A nanobody and a toxin component from Bifidobacteriaceae: substitutions at the binding surface

The target is the toxin component of a toxin-antitoxin system from Bifidobacteriaceae; the sequence may be one domain of it.

Target sequence: MPVCLHPRVLEKRPWLDEKEIVAAWTDAARMLPRQGGYEPDQMLAVGWDWHGRLTEMIAYAGMEDDEWIIFHVAPARKKFLAEMRFSESEIRQLLGRR

Starting nanobody, the first running best: QVQLVESGGGLVQPGGSLRLSCAASGFDIDEYDMYWVRQAPGKGPEWLSHMAWENGITKYTDSVKGRFTISRDNAKNTLYLQMNSLKPDDTAVYYCVAEDDRGPNRYYWGQGTQVTVSS

In silico complex, binder last:
Amino acid sequence: MPVCLHPRVLEKRPWLDEKEIVAAWTDAARMLPRQGGYEPDQMLAVGWDWHGRLTEMIAYAGMEDDEWIIFHVAPARKKFLAEMRFSESEIRQLLGRR
Amino acid sequence: QVQLVESGGGLVQPGGSLRLSCAASGFDIDEYDMYWVRQAPGKGPEWLSHMAWENGITKYTDSVKGRFTISRDNAKNTLYLQMNSLKPDDTAVYYCVAEDDRGPNRYYWGQGTQVTVSS
């Protein structure tokens, strides 16, 4: 399964671990094609890091079929989970609060 | 509507200090990567400092490291740049920049504030 990180991810956030990100993407709890006519196509994903924290990821379609280039990685935020169509009660459960 | 308004610029002597402020509206500054960028006449933009939204970790270019400090006050939704030991080469327009990697537009720029360091 072809997935890789855009160089900017680790450049901006050198504390992140590439293997951990790839694992979170590969075993993502949800993926959703991003709406809004992005070119190339974009995919939203949320998955768990190796410390049990929910991670938000965005990728654009690569040149190969089913290839994704992850360009955004961060701790999952409420606004991102809302864009992924989680309900407010699901968001509270996933983030353990509010 | 995302808006960034810089202030605190002015004329200062070499060796002096200034604190720049950047008031943000339309978004919460602890949800965006924040930067300070300056542009001197006839030169390209220089990205001076970065603050990651999620953990507040900061990064500086070598030319300002140790002299400039980026900080934020989330309650006031304001980003700051403390500039010490100013030199004539620091003369430039200083911009506050917000980045949202998840949005269709990646960077939002303020209009800038002029800093002039002169004897």
């Amino acid at each position: 399964m072809p997935v890789c990180l855009h160089p900017r991810v680790l450049e901006k956030r050198p504390w992140l671990d590439e293997k951990e990100i790839v694992a979170a993407w590969t075993d993502a709890a949800r993926m959703l094609p991003r709406q809004g006519g992005y070119e190339p196509d974009q995919m939203l994903a949320v998955g768990w890091d190796w410390h049990g924290r929910l991670t938000e990821m965005i990728a654009y379609a690569g040149m190969e079929d089913d290839e994704w280039i992850i360009f955004h990685v961060a701790p999952a935020r409420k606004k991102f989970l809302a864009e992924m169509r989680f309900s407010e009660s699901e968001i509270r459960q996933l983030l353990g609060r509010r | 509507q995302v808006q960034l308004v810089e202030s605190g610029g002015g004329l200062v002597q070499p060796g002096g200090s200034l604190r720049l402020s950047c008031a943000a509206s339309g978004f919460d500054i602890d949800e965006y990567d924040m930067y300070w960028v300056r542009q001197a006449p006839g030169k390209g933009p220089e990205w001076l400092s970065h603050m990651a939204w999620e953990n507040g970790i900061t990064k500086y270019t070598d030319s300002v490291k140790g002299r400039f400090t980026i900080s934020r006050d989330n309650a006031k939704n304001t980003l700051y740049l403390q500039m010490n030991s100013l030199k004539p080469d620091d003369t430039a327009v200083y911009y506050c920049v917000a980045e949202d990697d998840r949005g269709p537009n990646r960077y939002y720029w303020g209009q800038g504030t002029q800093v002039t360091v002169s004897s």

Every structure here is a computed model, and whether a substitution helps, harms or leaves binding alone was also judged by computation, not measured. Residues are numbered sequentially along each chain as shown.

Problem: Arg106 of the nanobody sits in CDR3, the third of its three variable loops. What happens when R106G swaps this long, positively charged side chain for glycine, which has none?

Solution: The variant is less likely to bind, by the model, so Arg106 stays. In the running best, Arg106 makes no steady contact with the target, and the variant gives no dependable pose to compare. The contacts therefore don't explain the result. One possibility is that glycine, the most flexible residue, loosens the loop.

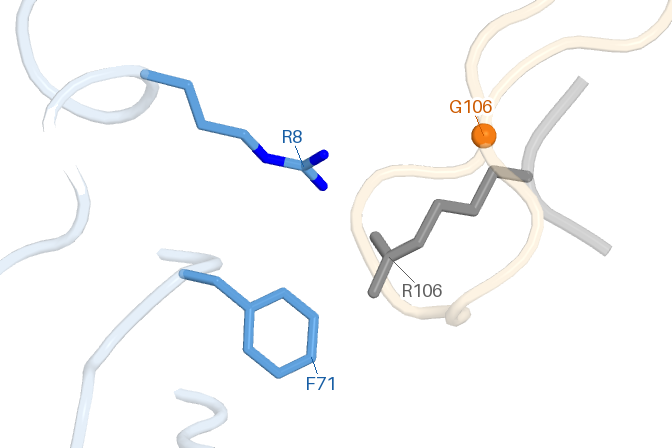
Close-up of R106G, with the old side chain in gray, the new residue in orange and the target's Arg8 and Phe71 in blue. Here and below, any dashes link polar atoms that lie close in one sampled model; only those that persist from model to model count as bonds in the text.

Problem: Glu54 lies in CDR2, the second variable loop. E54D keeps the negative charge but shortens the side chain by one carbon. Does the shorter acid serve as well?

Solution: It is less likely to bind, by the model, and the running best is unchanged. Glu54 forms a salt bridge with the target's Arg13 and packs against Arg13 and Pro75. With Asp54 the model settles on no reliable pose, so the loss can't be traced contact by contact. The shorter side chain may simply reach less well.

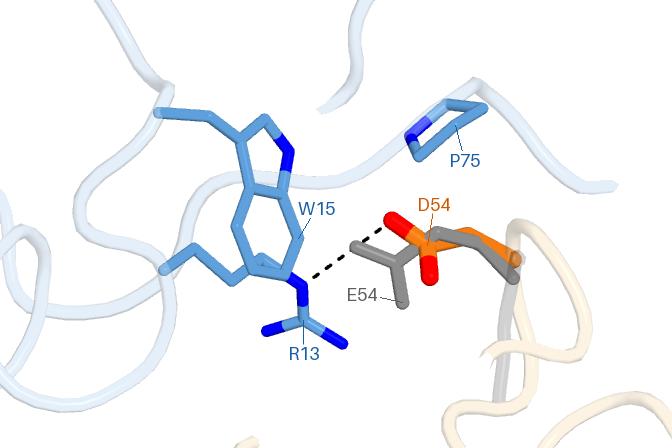
Close-up of E54D, with the target's Arg13, Trp15 and Pro75.

Problem: Ile57 is a greasy CDR2 residue. I57L exchanges it for leucine, equally greasy and the same size but branched differently. Does the shape matter?

Solution: Hardly at all: the variant is about as likely to bind, by the model, and Ile57 is kept. Both side chains pack on the target's Trp15. Elsewhere, the nanobody's Asp101 gains a hydrogen bond to His72, while Trp53 loses its packing on Pro75. The similar result probably reflects how alike the two side chains are.

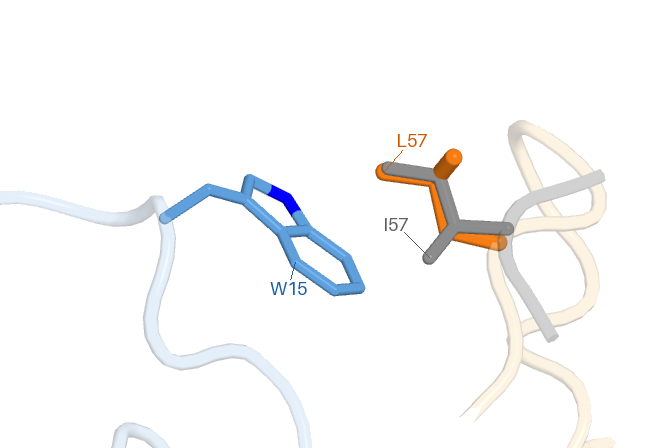
Close-up of I57L, with the target's Trp15.

Problem: Glu99 stands near the start of CDR3. E99Q keeps nearly the same size and shape but removes the negative charge. Is polarity alone enough here?

Solution: By the model, this variant is less likely to bind, and Glu99 remains. Glu99 forms salt bridges with two basic target residues, Arg8 and Lys12. Glutamine can still form hydrogen bonds but not salt bridges, which may account for the drop. No trustworthy pose emerges for Gln99, so its new contacts are unknown.

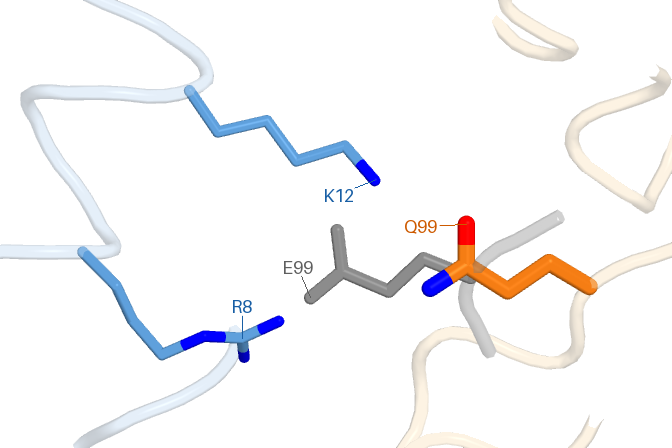
Close-up of E99Q, with the target's Arg8 and Lys12.

Problem: Asn55 is a small polar residue in CDR2, next to Glu54. N55Y puts a large aromatic ring in its place. Can this spot use the extra surface?

Solution: The prediction is that it can't: the variant is less likely to bind, and the running best stands. Asn55 only grazes the target's Trp15, so little direct contact was at stake. The pose with Tyr55 is too uncertain to read. The bulk of the ring may be hard to fit here, though the contacts can't confirm it.

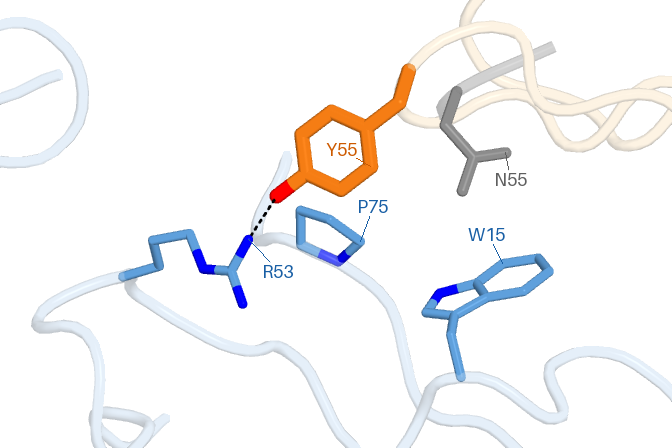
Close-up of N55Y, with the target's Trp15, Arg53 and Pro75.

Problem: Tyr35 is at the end of CDR1, the first variable loop. Y35W replaces one aromatic residue with a larger one. What does the exchange do?

Solution: Very little overall; the variant is about as likely to bind, by the model, and Tyr35 is retained. Tyr35 has only a marginal contact with the target's Lys12, and Trp35 has no steady one. Around it, Glu31's side chain gains hydrogen bonds to the backbone of Lys78 and Lys79, and Arg102 packs on Lys79. Against that, Asp33 loses its salt bridge with Arg13, and Ala52 and Ile57 lose their packing on Trp15. These gains and losses may roughly cancel.

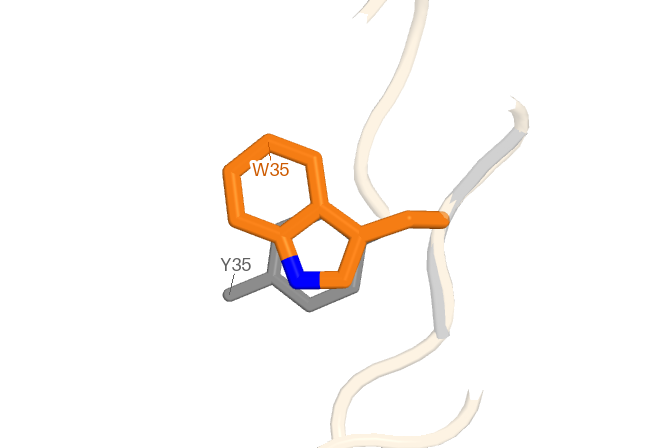
Close-up of Y35W, with the old binder laid onto the new pose; no target residue is close enough to be drawn.

Problem: Back at Glu54 in CDR2, E54R reverses the charge, putting a long positive side chain where a negative one stood. How does the site respond?

Solution: The variant is less likely to bind, by the model, and Glu54 stays in place. The substitution removes the acid that pairs with the target's Arg13 and sets a positive charge in its place. Repulsion between like charges is a plausible reason, but no firm pose is predicted for Arg54, so its actual surroundings remain unclear.

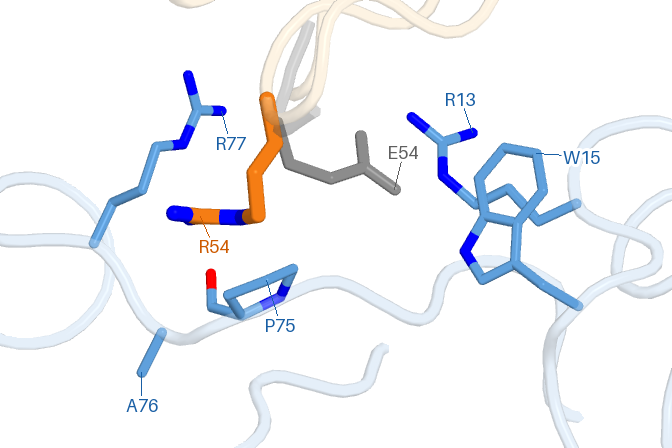
Close-up of E54R, with the variant laid onto the earlier design's pose and the target's Arg13, Trp15, Pro75, Ala76 and Arg77.

Problem: Arg102 lies in the middle of CDR3. R102E also reverses a charge, this time from positive to negative. What follows?

Solution: This variant is much more likely to bind, by the model, and becomes the running best, so Glu102 is carried forward. Arg102 packs on the target's Ile58 and His72 and hydrogen-bonds through its backbone to Arg34, but its charge sits close to that of Arg77. Glu102 keeps the packing and forms salt bridges with Arg34 and Arg77, despite having the like-charged Glu83 nearby. The whole pose shifts too: Glu31 gains contacts with Lys78 and Lys79, while Asp33, Ala52 and Trp53 each lose one. Trading repulsion for attraction is the likely main reason.

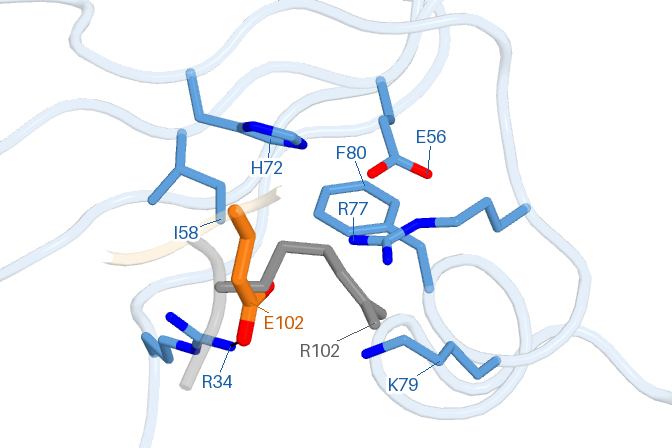
Close-up of R102E, with the target's Arg34, Glu56, Ile58, His72, Arg77, Lys79 and Phe80.

Problem: Ala52 is a small CDR2 residue. With Glu102 now in place, A52F adds a bulky aromatic ring. Does more surface mean a better binder?

Solution: No; the variant is much less likely to bind, by the model, and is dropped. Ala52 has no steady contact in the running best, whereas Phe52 packs on the target's Lys12, Arg13 and Trp15. Yet other contacts go: Glu31's side-chain hydrogen bond to the backbone of Lys79, Asp100's salt bridge with Arg77, and Asp101's backbone hydrogen bond to Lys12. The large ring may gain its own contacts by disturbing these polar ones.

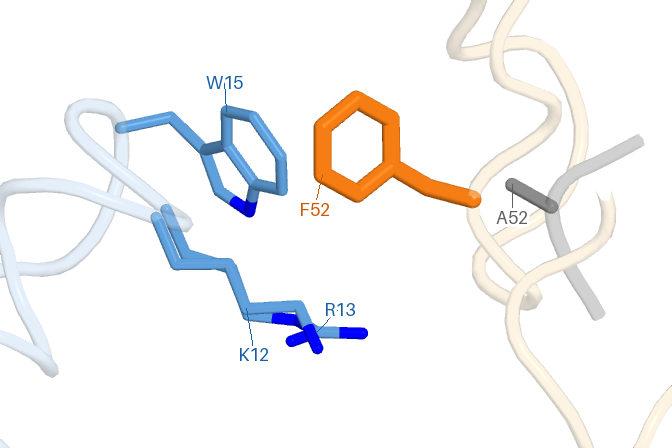
Close-up of A52F, with the target's Lys12, Arg13 and Trp15.

Problem: Asp33 is a negatively charged CDR1 residue. D33Y offers an uncharged aromatic ring instead. Can a ring stand in for the acid?

Solution: By the model it makes a poor stand-in: the variant is much less likely to bind, and Asp33 stays. Asp33 forms a salt bridge with the target's Lys12; Tyr33 still touches that lysine, but only by packing. Trp53 gains packing on Ala74, which evidently doesn't compensate. Losing the charge pairing is the likeliest cause.

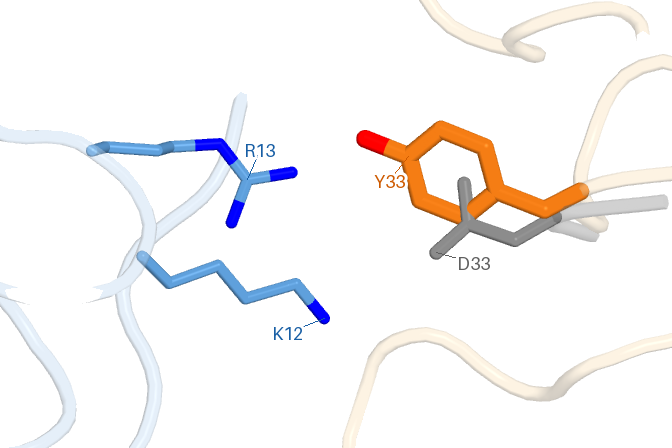
Close-up of D33Y, with the target's Lys12 and Arg13.

Problem: Glu31 opens this stretch of CDR1. E31V replaces a charged side chain with a short, greasy one. What is the effect?

Solution: A large drop: the variant is much less likely to bind, by the model, and Glu31 is kept. Its side chain hydrogen-bonds to the backbone of the target's Lys78 and Lys79, its own backbone bonds to Arg77, and it packs on all three. Valine's side chain can form no hydrogen bonds, which probably matters here. The model finds no convincing pose for Val31.

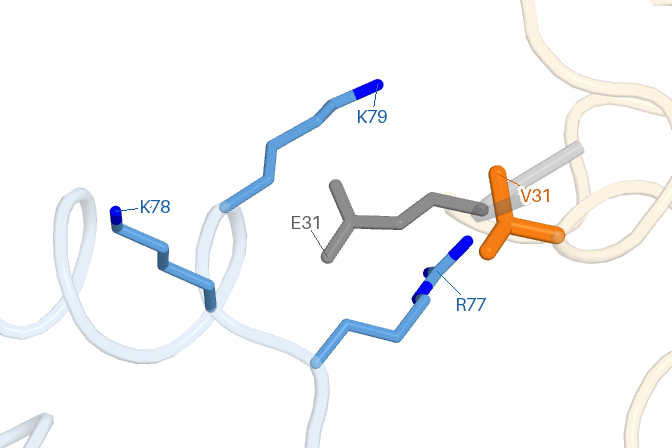
Close-up of E31V, with the target's Arg77, Lys78 and Lys79.

Problem: Gly103 follows Glu102 in CDR3. G103N gives this bare position a modest, uncharged polar side chain. Does it find a use?

Solution: Apparently not; the variant is about as likely to bind, by the model, and Gly103 stays for now. The glycine just grazes the target's Arg8, and Asn103 has no steady contact. Nearby, Pro104 gains packing on Arg8, while Glu102 comes close to the like-charged Glu56. With the new side chain touching nothing firmly, a small effect is unsurprising.

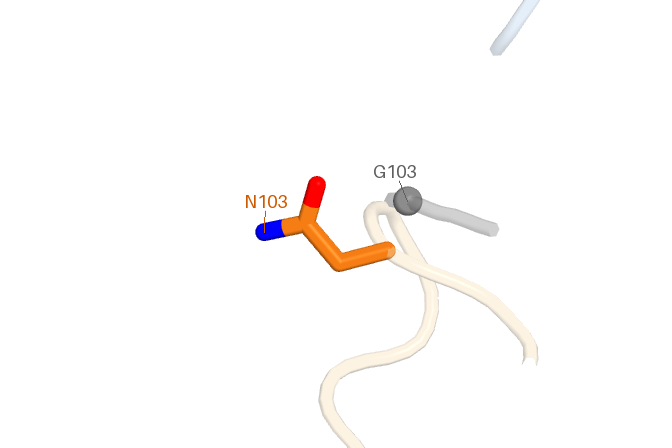
Close-up of G103N; no target residue is close enough to be drawn.

Problem: Position 102 in CDR3 comes up again. E102N keeps a polar side chain there but takes away the negative charge. Is polarity sufficient?

Solution: The variant is less likely to bind, by the model, so Glu102 remains. Asn102 still packs on the target's Ile58 and His72, and its backbone hydrogen-bonds to Arg34, but the salt bridges with Arg34 and Arg77 vanish. Asp101 also loses its packing on His72 and its backbone hydrogen bond to Lys12. The missing charge is the simplest explanation.

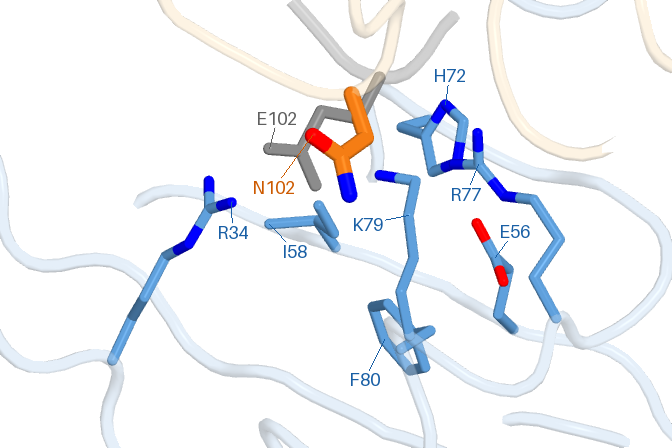
Close-up of E102N, with the target's Arg34, Glu56, Ile58, His72, Arg77, Lys79 and Phe80.

Problem: Glu54 in CDR2 is tested once more, now alongside Glu102. E54K introduces lysine, a positive residue slimmer than arginine. How does it fare?

Solution: Badly: it is much less likely to bind, by the model, and Glu54 is retained. The acid's salt bridge with the target's Arg13 and its packing on Pro75 are what the running best has to lose. Lysine would bring a second positive charge towards Arg13, a likely source of repulsion. The prediction yields no clear pose for Lys54.

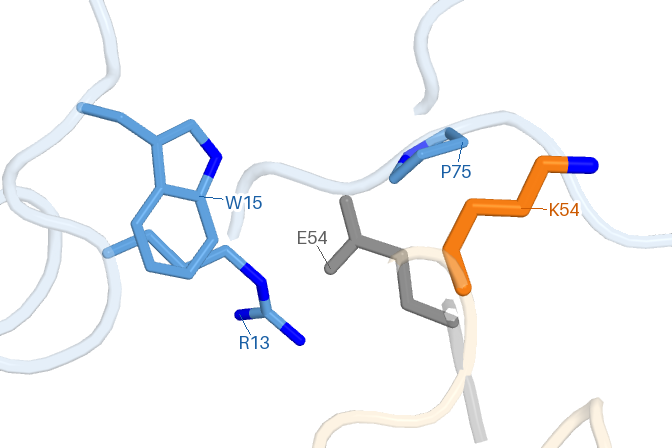
Close-up of E54K, with the target's Arg13, Trp15 and Pro75.

Problem: Asp100 lies in CDR3, between two other acids. D100Q exchanges it for a longer, uncharged polar residue. Does the position need its charge?

Solution: The prediction suggests so, since the variant is less likely to bind, and Asp100 stays. Asp100 forms salt bridges with the target's Arg77 and Lys79, whereas Gln100 just brushes Lys79. Trp53 gains packing on Ala74 and Glu54 on Arg13, and Glu102 is no longer close to Glu83. Those changes don't outweigh the probable cost of two lost salt bridges.

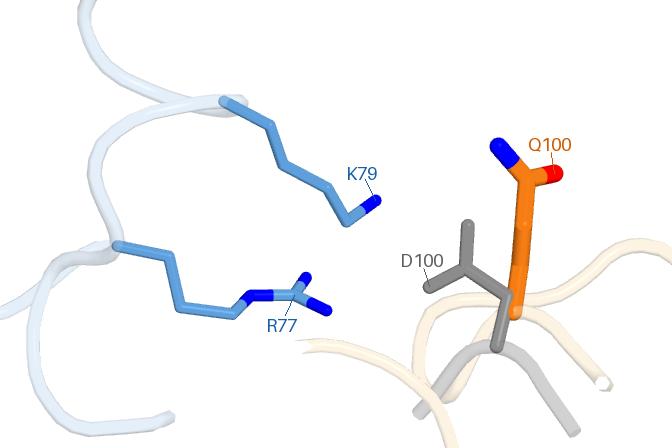
Close-up of D100Q, with the target's Arg77 and Lys79.

Problem: Asp101 is the next CDR3 residue. D101R turns its negative charge into a positive one on a much longer side chain. What becomes of the interface?

Solution: The variant is much less likely to bind, by the model, and Asp101 is kept. Asp101 has salt bridges with the target's Lys12 and Arg13, a backbone hydrogen bond to Lys12, and packing on His72. Arg101 keeps only the packing; it gains a salt bridge with Glu56 but sits near the like-charged Arg34 and Arg77. The pose shifts, and Glu31 and Asp33 pick up salt bridges that don't rescue it. Repulsion is the probable reason.

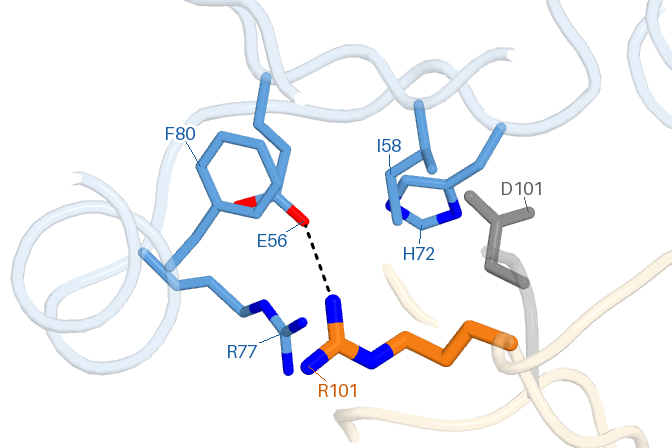
Close-up of D101R, with the old binder laid onto the new pose and the target's Glu56, Ile58, His72, Arg77 and Phe80.

Problem: Gly103 in CDR3 is revisited. G103E adds a longer side chain carrying a negative charge. What does it change?

Solution: The variant is more likely to bind, by the model, and Glu103 joins Glu102 in the running best. Surprisingly, Glu103 makes no steady contact of its own. Asp101's backbone hydrogen bond moves from the target's Lys12 to Arg8, Trp53 packs on Ala74, and Glu102 comes close to Glu56. These contacts don't clearly explain the gain. A general attraction between the added negative charge and the basic surface is possible, and would fit the neutral asparagine's lack of effect here.

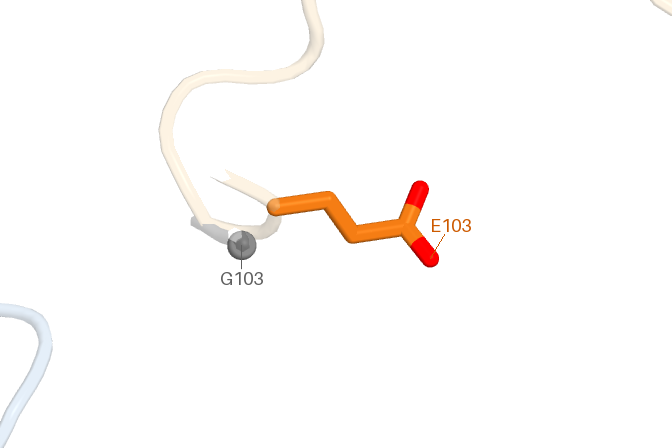
Close-up of G103E; no target residue is close enough to be drawn.

Problem: Pro104 is a rigid residue next to Glu103 in CDR3. P104Y substitutes a larger, aromatic side chain. Does the ring improve on proline?

Solution: It doesn't; the variant is less likely to bind, by the model, and Pro104 stays. Both residues pack on the target's Arg8 and no other contact changes, so the contacts leave the result unexplained. Losing proline's rigidity might play a part.

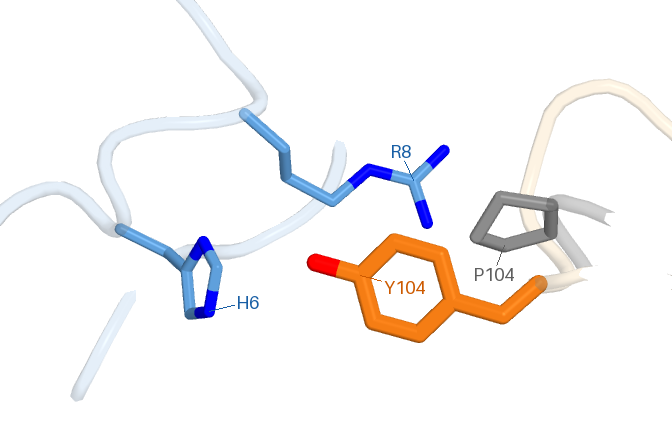
Close-up of P104Y, with the target's His6 and Arg8.

The overall best is therefore R102E/G103E, much more likely to bind than the starting nanobody, by the model. Its predicted interface carries only moderate confidence.

Final nanobody: QVQLVESGGGLVQPGGSLRLSCAASGFDIDEYDMYWVRQAPGKGPEWLSHMAWENGITKYTDSVKGRFTISRDNAKNTLYLQMNSLKPDDTAVYYCVAEDDEEPNRYYWGQGTQVTVSS

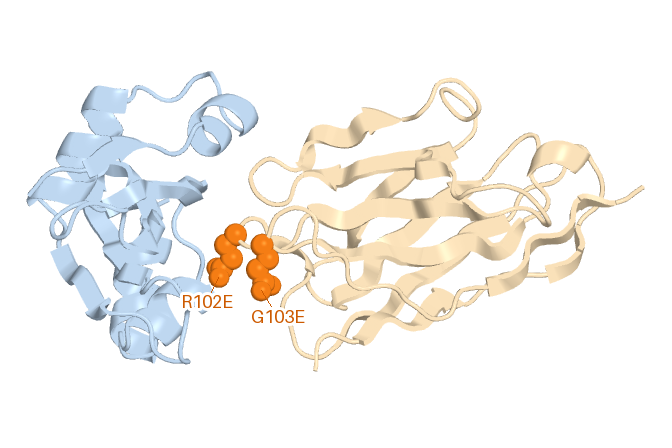
The whole final complex, with the target in pale blue, the binder in pale orange and the side chains that differ from the start as orange spheres.

What this target wants, the predictions suggest, is a row of acids facing its basic surface. They favor Glu31 against Arg77, Lys78 and Lys79; Asp33 against Lys12; Glu54 against Arg13; Asp100 against Arg77 and Lys79; Asp101 against Lys12 and Arg13; and Glu102 against Arg34, Arg77 and Lys79. At position 54 length seems to count as well as charge, since aspartate also falls short. Glu99 looked useful at the start, but it has no listed contact in the final model, so its role there is uncertain. Glu103 helps for reasons the contacts don't show.

Greasy contacts support the acids. Trp53 packs on Ala74, Pro75 and Arg77, though it was never varied, and position 57 accepts isoleucine or leucine. The predictions advise against positive side chains at 54 and 101, and against large aromatic ones at 33, 52, 55 and 104. They also favor leaving Arg106 alone, though why it matters remains open.